The target is a UPF0033 domain-containing protein from unclassified Candidatus Bathyarchaeota.

Target sequence: MGDTQSKENVLDVRGTICPYPQLKTKVVLDKLGPGENLKILLDDRESANNIRIVIDQLGDTILETTDEDEEITMLIQKSKRDFKSSLKMKLSE

Starting minibinder: PSADELEDMLLFAKLVLRENIRQRKRSESRREIYRWVRTFRRTWIEVMGSDGPDEVMREADRLIN

A model of the two together, with the target as the first chain:
Amino acid sequence: MGDTQSKENVLDVRGTICPYPQLKTKVVLDKLGPGENLKILLDDRESANNIRIVIDQLGDTILETTDEDEEITMLIQKSKRDFKSSLKMKLSE
Amino acid sequence: PSADELEDMLLFAKLVLRENIRQRKRSESRREIYRWVRTFRRTWIEVMGSDGPDEVMREADRLIN
């Protein structure tokens, strides 16, 4: 079954270790337009938590997280706003 | 990638380094943290398709020391 979106973007980073999930997520999100969704497939809670921190810093939105015995999915929506200046400020403080 | 995209990715890399090194300093030795930093550099090359700039590695050294 598909989502309510017209296209589902899926990034599968299961079987990888930190920091590959975070870096890959950023690269893929940068290719998406505002309001587009990304579903991330993960296999551990540490990676999911690290990605959550990253998404919060970027200002994008986590629409849903599922966790069935560490078979984890995160559904992310790309923000319509650019948060580069917020990121620069956080790094300076 | 364009110059703007590379700069954005460098800022993001510093964020990831900052958060991970901060967390790891709570429970890991400097040797273990440097091992992770080497993995970070290797992963950067794989994801970006080129070497990361020395600025990223200098930031890691500052955060560890």
């Amino acid at each position: 079954m598909g989502d309510t979106q017209s296209k589902e973007n899926v990034l599968d980073v299961r079987g990888t270790i930190c920091p590959y999930p975070q870096l890959k997520t950023k690269v893929v999100l940068d290719k998406l337009g505002p309001g587009e969704n990304l579903k991330i497939l993960l296999d551990d809670r540490e990676s999911a938590n690290n990605i959550r921190i990253v998404i919060d810093q970027l200002g994008d939105t986590i629409l849903e997280t599922t966790d069935e015995d560490e078979e984890i999915t995160m559904l992310i929506q790309k923000s319509k706003r650019d948060f580069k200046s917020s990121l620069k400020m956080k790094l300076s403080e | 990638p364009s110059a703007d995209e590379l700069e954005d990715m460098l800022l993001f890399a510093k964020l990831v380094l900052r958060e991970n090194i901060r967390q790891r300093k709570r429970s890991e030795s400097r040797r273990e943290i440097y091992r992770w930093v080497r993995t970070f550099r290797r992963t950067w090359i794989e994801v970006m398709g080129s070497d990361g700039p020395d600025e990223v590695m200098r930031e890691a050294d500052r955060l560890i020391n």

All structures and effects described here are computed rather than measured, so real binding may differ.

## Variant 1

Q: Binder F12, in helix 1, packs against target Q22, L23, K26, V54 and L58. Is F12→D likely to harm binding?

A: Yes, it is predicted to be very harmful, and F12 stays. The binder can no longer be placed reliably on the target. A short, charged aspartate probably cannot replace an aromatic ring in this largely nonpolar pocket.

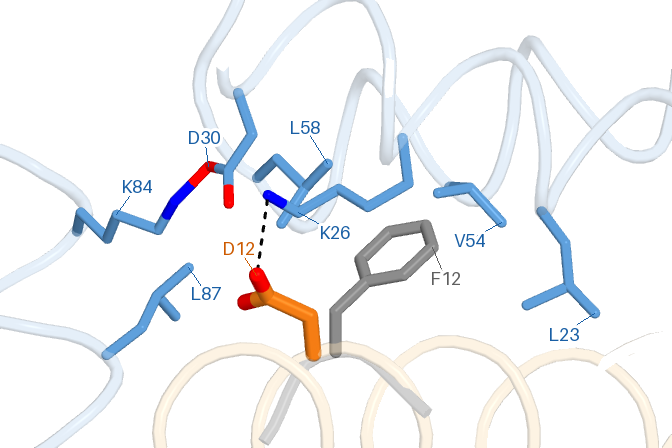
F12→D, with the old side chain gray, the new one orange and target residues, including L23, V54 and L58, blue. Dashes in these pictures mark polar contacts in a single prediction; some don't hold up in repeat predictions, and the text doesn't count them.

## Variant 2

Q: Binder D4, early in helix 1, only grazes target K84. Is D4→L predicted to improve on the best design so far?

A: No, the two are roughly equal, and D4 stays. Leucine finds no lasting contact, suggesting that this peripheral position contributes little.

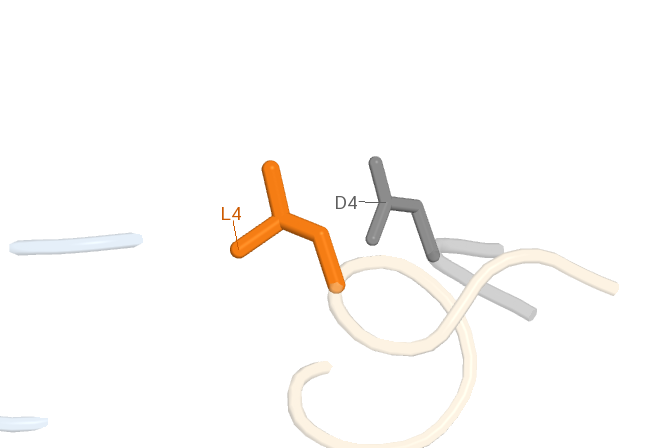
D4→L, with no target residue near enough to show.

## Variant 3

Q: Binder M48, in helix 2, brushes target V27. After M48→A, does the binder hold the target more or less avidly?

A: Less avidly, by prediction, so M48 stays. Alanine still brushes V27, while binder R18 loses its hydrogen bond to the backbone of target K90. The local contacts do not explain the decline.

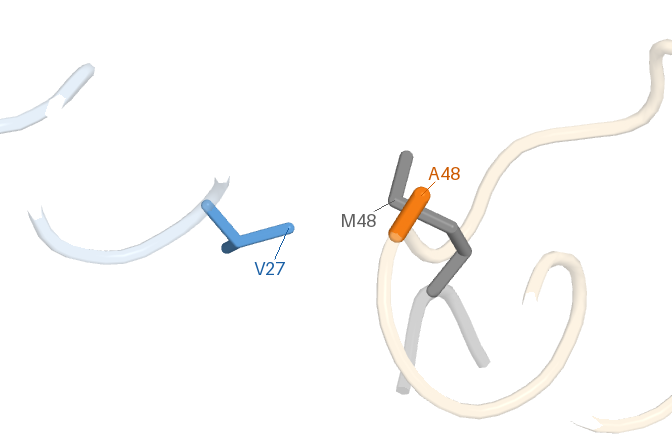
M48→A beside target V27.

## Variant 4

Q: Binder F12 sits among target Q22, L23, K26, V54 and L58. Does F12→M weaken binding?

A: Yes, modelled binding is weaker, and F12 stays. Methionine keeps the other neighbours but misses L58. Binder L15 also loses target L87, and binder R18 its hydrogen bond to target K90. A flexible nonpolar chain seems to suit the pocket better than aspartate, without filling it as the ring does.

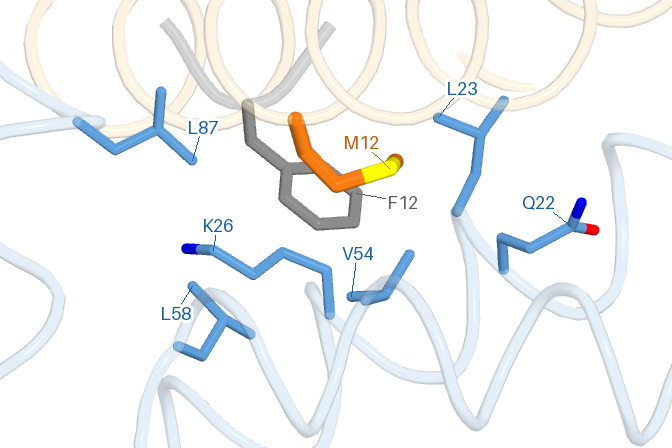
F12→M among target Q22, L23, K26, V54 and L58.

## Variant 5

Q: F12→E puts glutamate in place of the binder ring lying against target L23, V54 and L58. Is this variant a stronger binder?

A: No, it is predicted to be far weaker and is dropped. As with aspartate, no dependable binding arrangement emerges. The extra length probably cannot offset the cost of burying a charge, even near target K26.

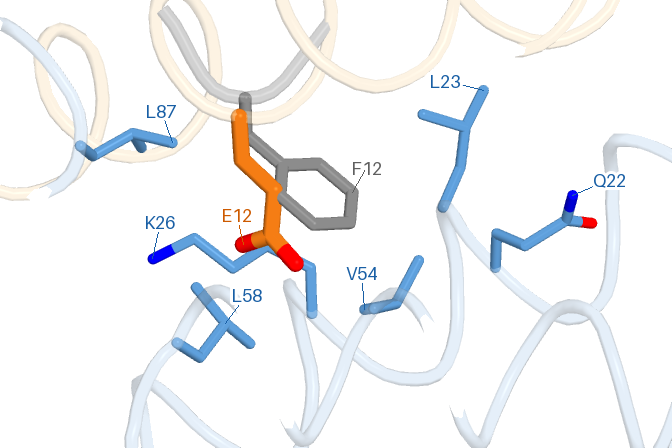
F12→E laid onto the earlier pose, among target L23, K26, V54 and L58.

## Variant 6

Q: Binder D8, in helix 1, forms a salt bridge with target K26, rests against K84 and lies near the like-charged D30. Is D8→H likely to be harmful?

A: Yes, harm is predicted, and D8 stays. Histidine hydrogen-bonds to K26 and still meets K84, while binder D4 and E7 gain salt bridges to target K84 and K88. The charge pairing with K26 may matter more than those gains.

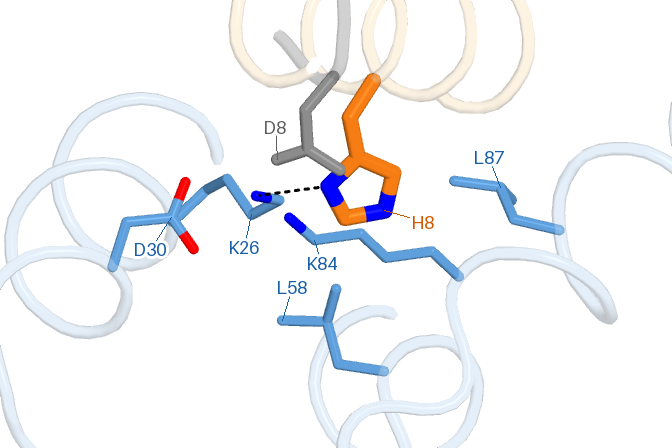
D8→H near target K26, D30 and K84.

## Variant 7

Q: Binder R18, in helix 1, hydrogen-bonds to the backbone of target K90 and L91 and leans on L91. Would R18→W be an improvement?

A: No, it is computed to be roughly equal, and R18 stays. Tryptophan makes no persistent target contact, which suggests that the arginine's interactions are dispensable.

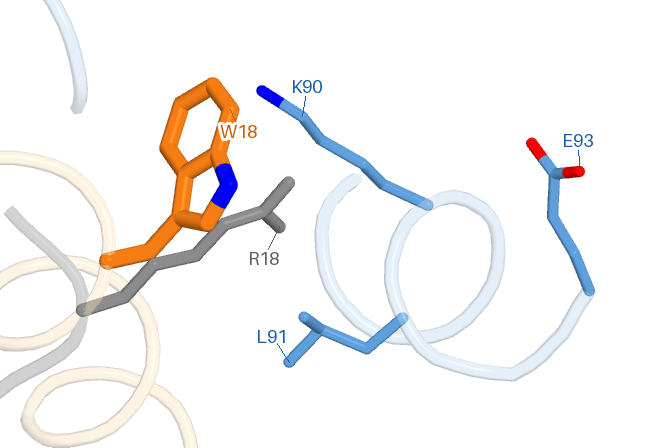
R18→W near target K90, L91 and E93.

## Variant 8

Q: Binder A13, in helix 1, has no consistent target contact, and M48 just reaches target V27. After A13→V and M48→Q, is binding more or less avid?

A: Less avid, the prediction says, so neither is kept. V13 grazes target L23, and Q48 grazes V27. Binder D4 gains a salt bridge to target K84 as binder D8 loses its packing there, and binder V47 picks up target K24. These shifts offer no clear explanation, and neither mutation can be blamed alone.

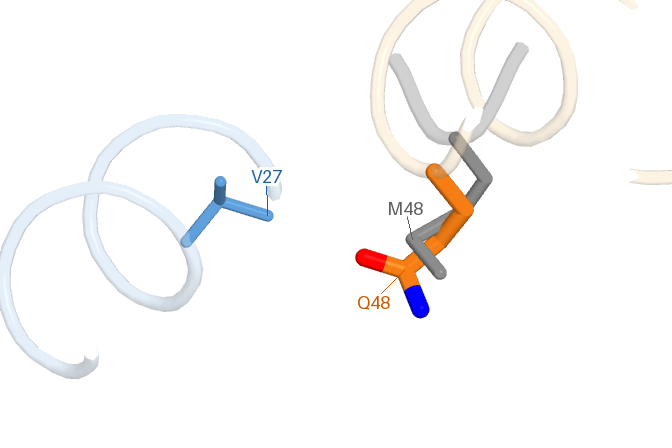
M48→Q beside target V27.

## Variant 9

Q: Binder R18 reaches the backbone of target K90 and L91. Does shortening it with R18→N weaken binding?

A: No, predicted binding is about unchanged, and R18 stays. Asparagine has no stable target partner, and binder M9, K14 and L15 lose their packing against target V27, L91 and L87, respectively. As with tryptophan, position 18 appears tolerant.

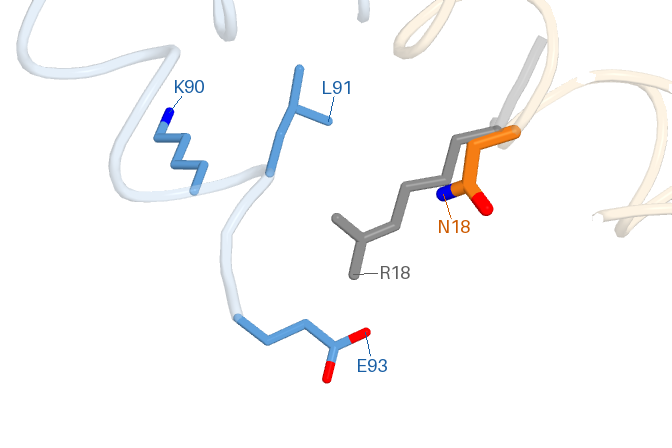
R18→N near target K90, L91 and E93.

## Variant 10

Q: Binder N20, in helix 1, lightly touches target C18 and Q22, while binder W36, in helix 2, lies against target C18 and P19. Do N20→E and W36→F make a stronger binder?

A: Yes, a far stronger one by prediction, and this becomes the best design so far. E20 and F36 both pack against C18, though F36 misses P19. Binder L15 loses target Q57, and binder R18 its hydrogen bond to target K90. A longer side chain and a smaller ring may fit better around this target loop, but their contributions cannot be separated.

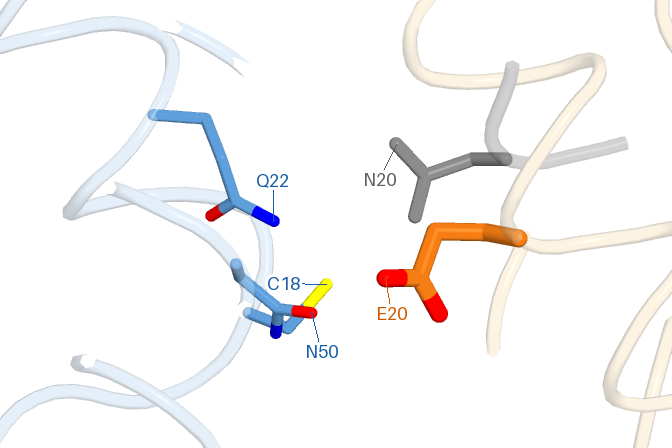
N20→E near target C18, Q22 and N50.

## Variant 11

Q: Binder M48 still makes only glancing contact with target V27. Is M48→L likely to hurt binding?

A: Yes, it is expected to hurt, and M48 stays. Leucine touches V27 just as lightly, so the contacts again give no explanation. Methionine's length and flexibility may support the binder's own packing.

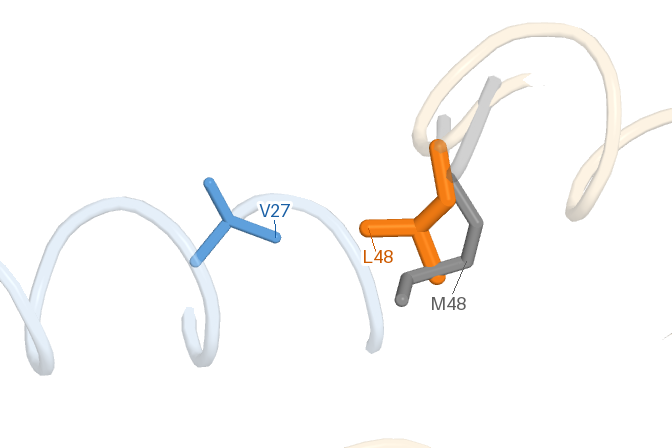
M48→L beside target V27.

## Variant 12

Q: Binder E19, in helix 1, has no regular contact with the target. Is E19→I predicted to improve on the best design so far?

A: Yes, it is an improvement and is carried forward. I19 packs against target I53, binder L15 regains target Q57, and binder D4 forms a salt bridge with target K84. Isoleucine probably extends the nonpolar interface to a patch that glutamate cannot use.

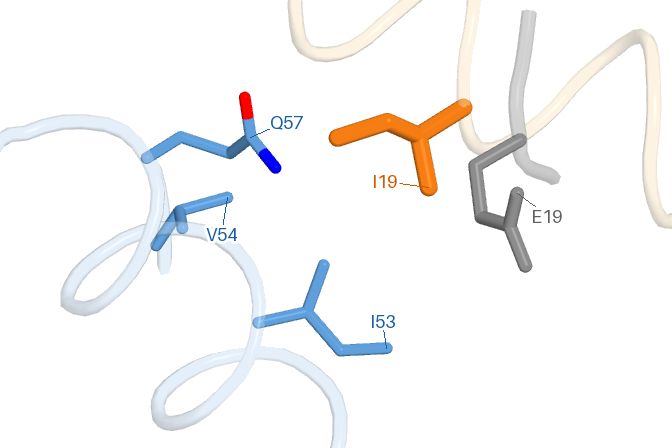
E19→I near target I53, V54 and Q57.

## Variant 13

Q: In helix 1, binder E7 now forms a salt bridge with target K88, and binder L15 rests on target Q57. After E7→H and L15→E, is binding more or less avid?

A: Less avid, as modelled, so both are dropped. H7 has no lasting contact, and E15 only skims Q57. Binder D4, L11 and K14 lose contacts with target K84, K88 and L91, respectively. Either the lost charge pair or the lost nonpolar packing could be responsible, or both.

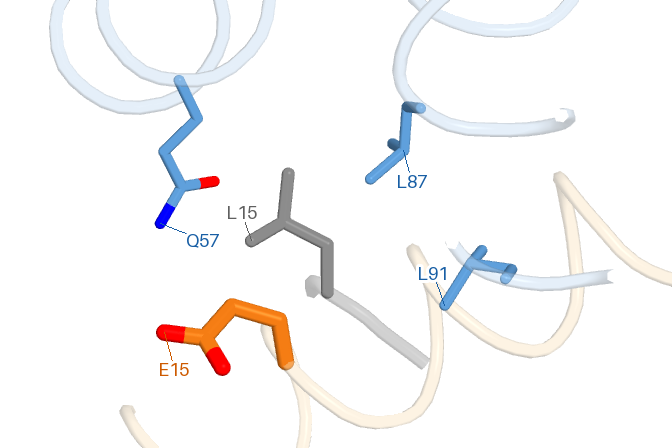
L15→E near target Q57, L87 and L91.

## Variant 14

Q: Binder D8 pairs with target K26, and binder F12 fills the pocket by target L23, V54 and L58. Do D8→Y and F12→S weaken binding?

A: Yes, predicted binding is far weaker, and neither is kept. The binder's placement becomes uncertain. Small, polar serine probably leaves the pocket unfilled, consistent with the other F12 replacements, though removing D8's charge may contribute.

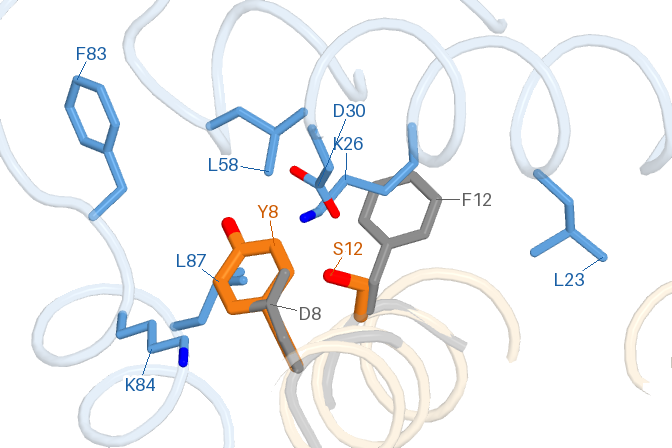
D8→Y and F12→S laid onto the earlier pose, near target L23, K26, D30 and L58.

## Variant 15

Q: In helix 1, binder M9 lies against target K26 and V27, and binder L11 against target K88 and L91. Is the variant with M9→E and L11→W a stronger binder?

A: No, it is computed to be weaker and is dropped. E9 holds no steady contact, and the binder shifts, with W11 meeting target Q57, L58 and M89. Binder L15 gains target V54, and binder I19 and E20 gain target N50. However, the salt bridges to target K84 and K88 disappear, as does binder F12's contact with target Q22. The added bulk and charge may together favor a poorer alignment.

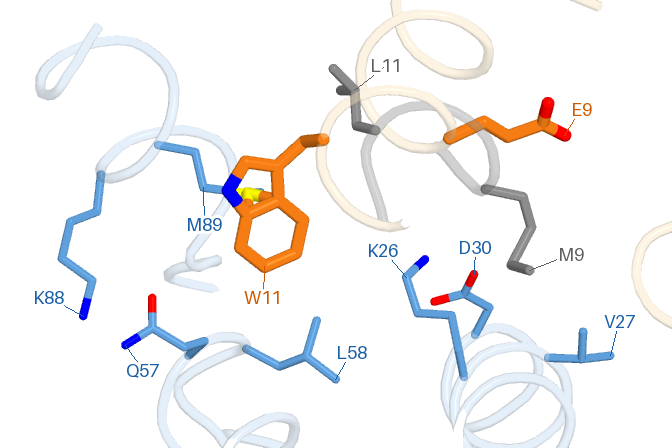
M9→E and L11→W with target K26, V27, Q57, L58, K88 and M89.

## Variant 16

Q: Binder L15 packs against target Q57. Is L15→F likely to harm binding?

A: No, it is predicted to help and is carried forward. F15 spans target I53, Q57 and L91. Binder I19 and K14 give up their packing against I53 and L91, and binder D4 its salt bridge to target K84. The larger ring probably covers this surface well enough to outweigh those losses.

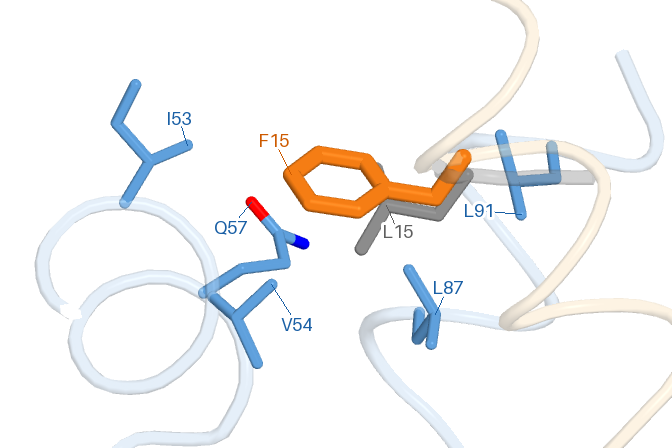
L15→F among target I53, Q57, L87 and L91.

## Variant 17

Q: Binder E20 sits against target C18. Would E20→Y improve on the best design so far?

A: No, it is predicted to be a large step backward, and E20 stays. Tyrosine only grazes C18. Binder I19 and F36 gain packing against target I53 and P19, and binder R24 forms a salt bridge with target E46. Meanwhile, binder D8, L11 and E46 lose packing against target K84, L91 and Y20. The bulky ring may fit poorly beside the loop and unsettle the wider interface.

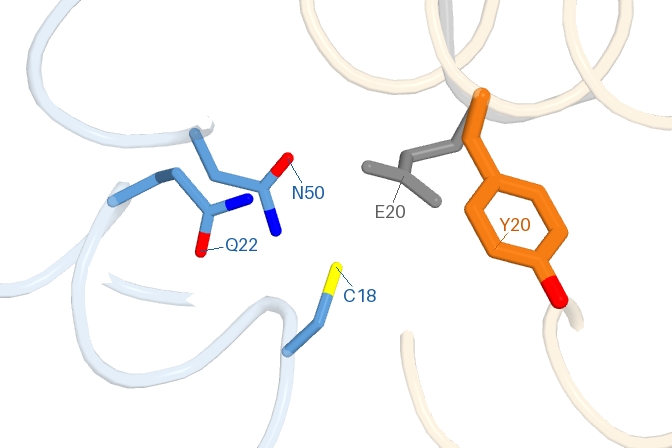
E20→Y near target C18, Q22 and N50.

## The final design

The best design overall carries E19→I, N20→E, W36→F and L15→F. It is predicted to bind far better than the start, with a confidently modelled interface.

Final sequence: PSADELEDMLLFAKFVLRIEIRQRKRSESRREIYRFVRTFRRTWIEVMGSDGPDEVMREADRLIN

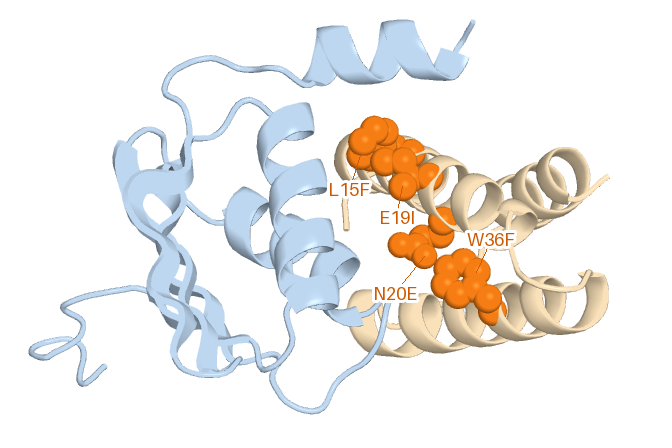
The final complex, with the target pale blue, the binder pale orange and the side chains that differ from the start as orange spheres.

## What this target wants

The predictions favor a nonpolar core built around binder F12, in the pocket by target L23, V54 and L58. They also favor phenylalanine at binder position 15 and isoleucine at 19, near target I53. Binder M9, L11, F40, T43 and V47 supply further packing, though none is tested alone.

Around that core, the predictions favor binder E20 together with F36 against target C18, an acidic D8 facing target K26, and possibly E7 facing target K88. Methionine is preferred at binder position 48 for unclear reasons, while positions 4 and 18 tolerate the replacements tried.

The clearest things to avoid are an acidic residue at binder position 12 and tyrosine at 20. Serine at 12, glutamate at 9 or 15 and tryptophan at 11 also look unfavorable, although those predictions come only from paired mutations.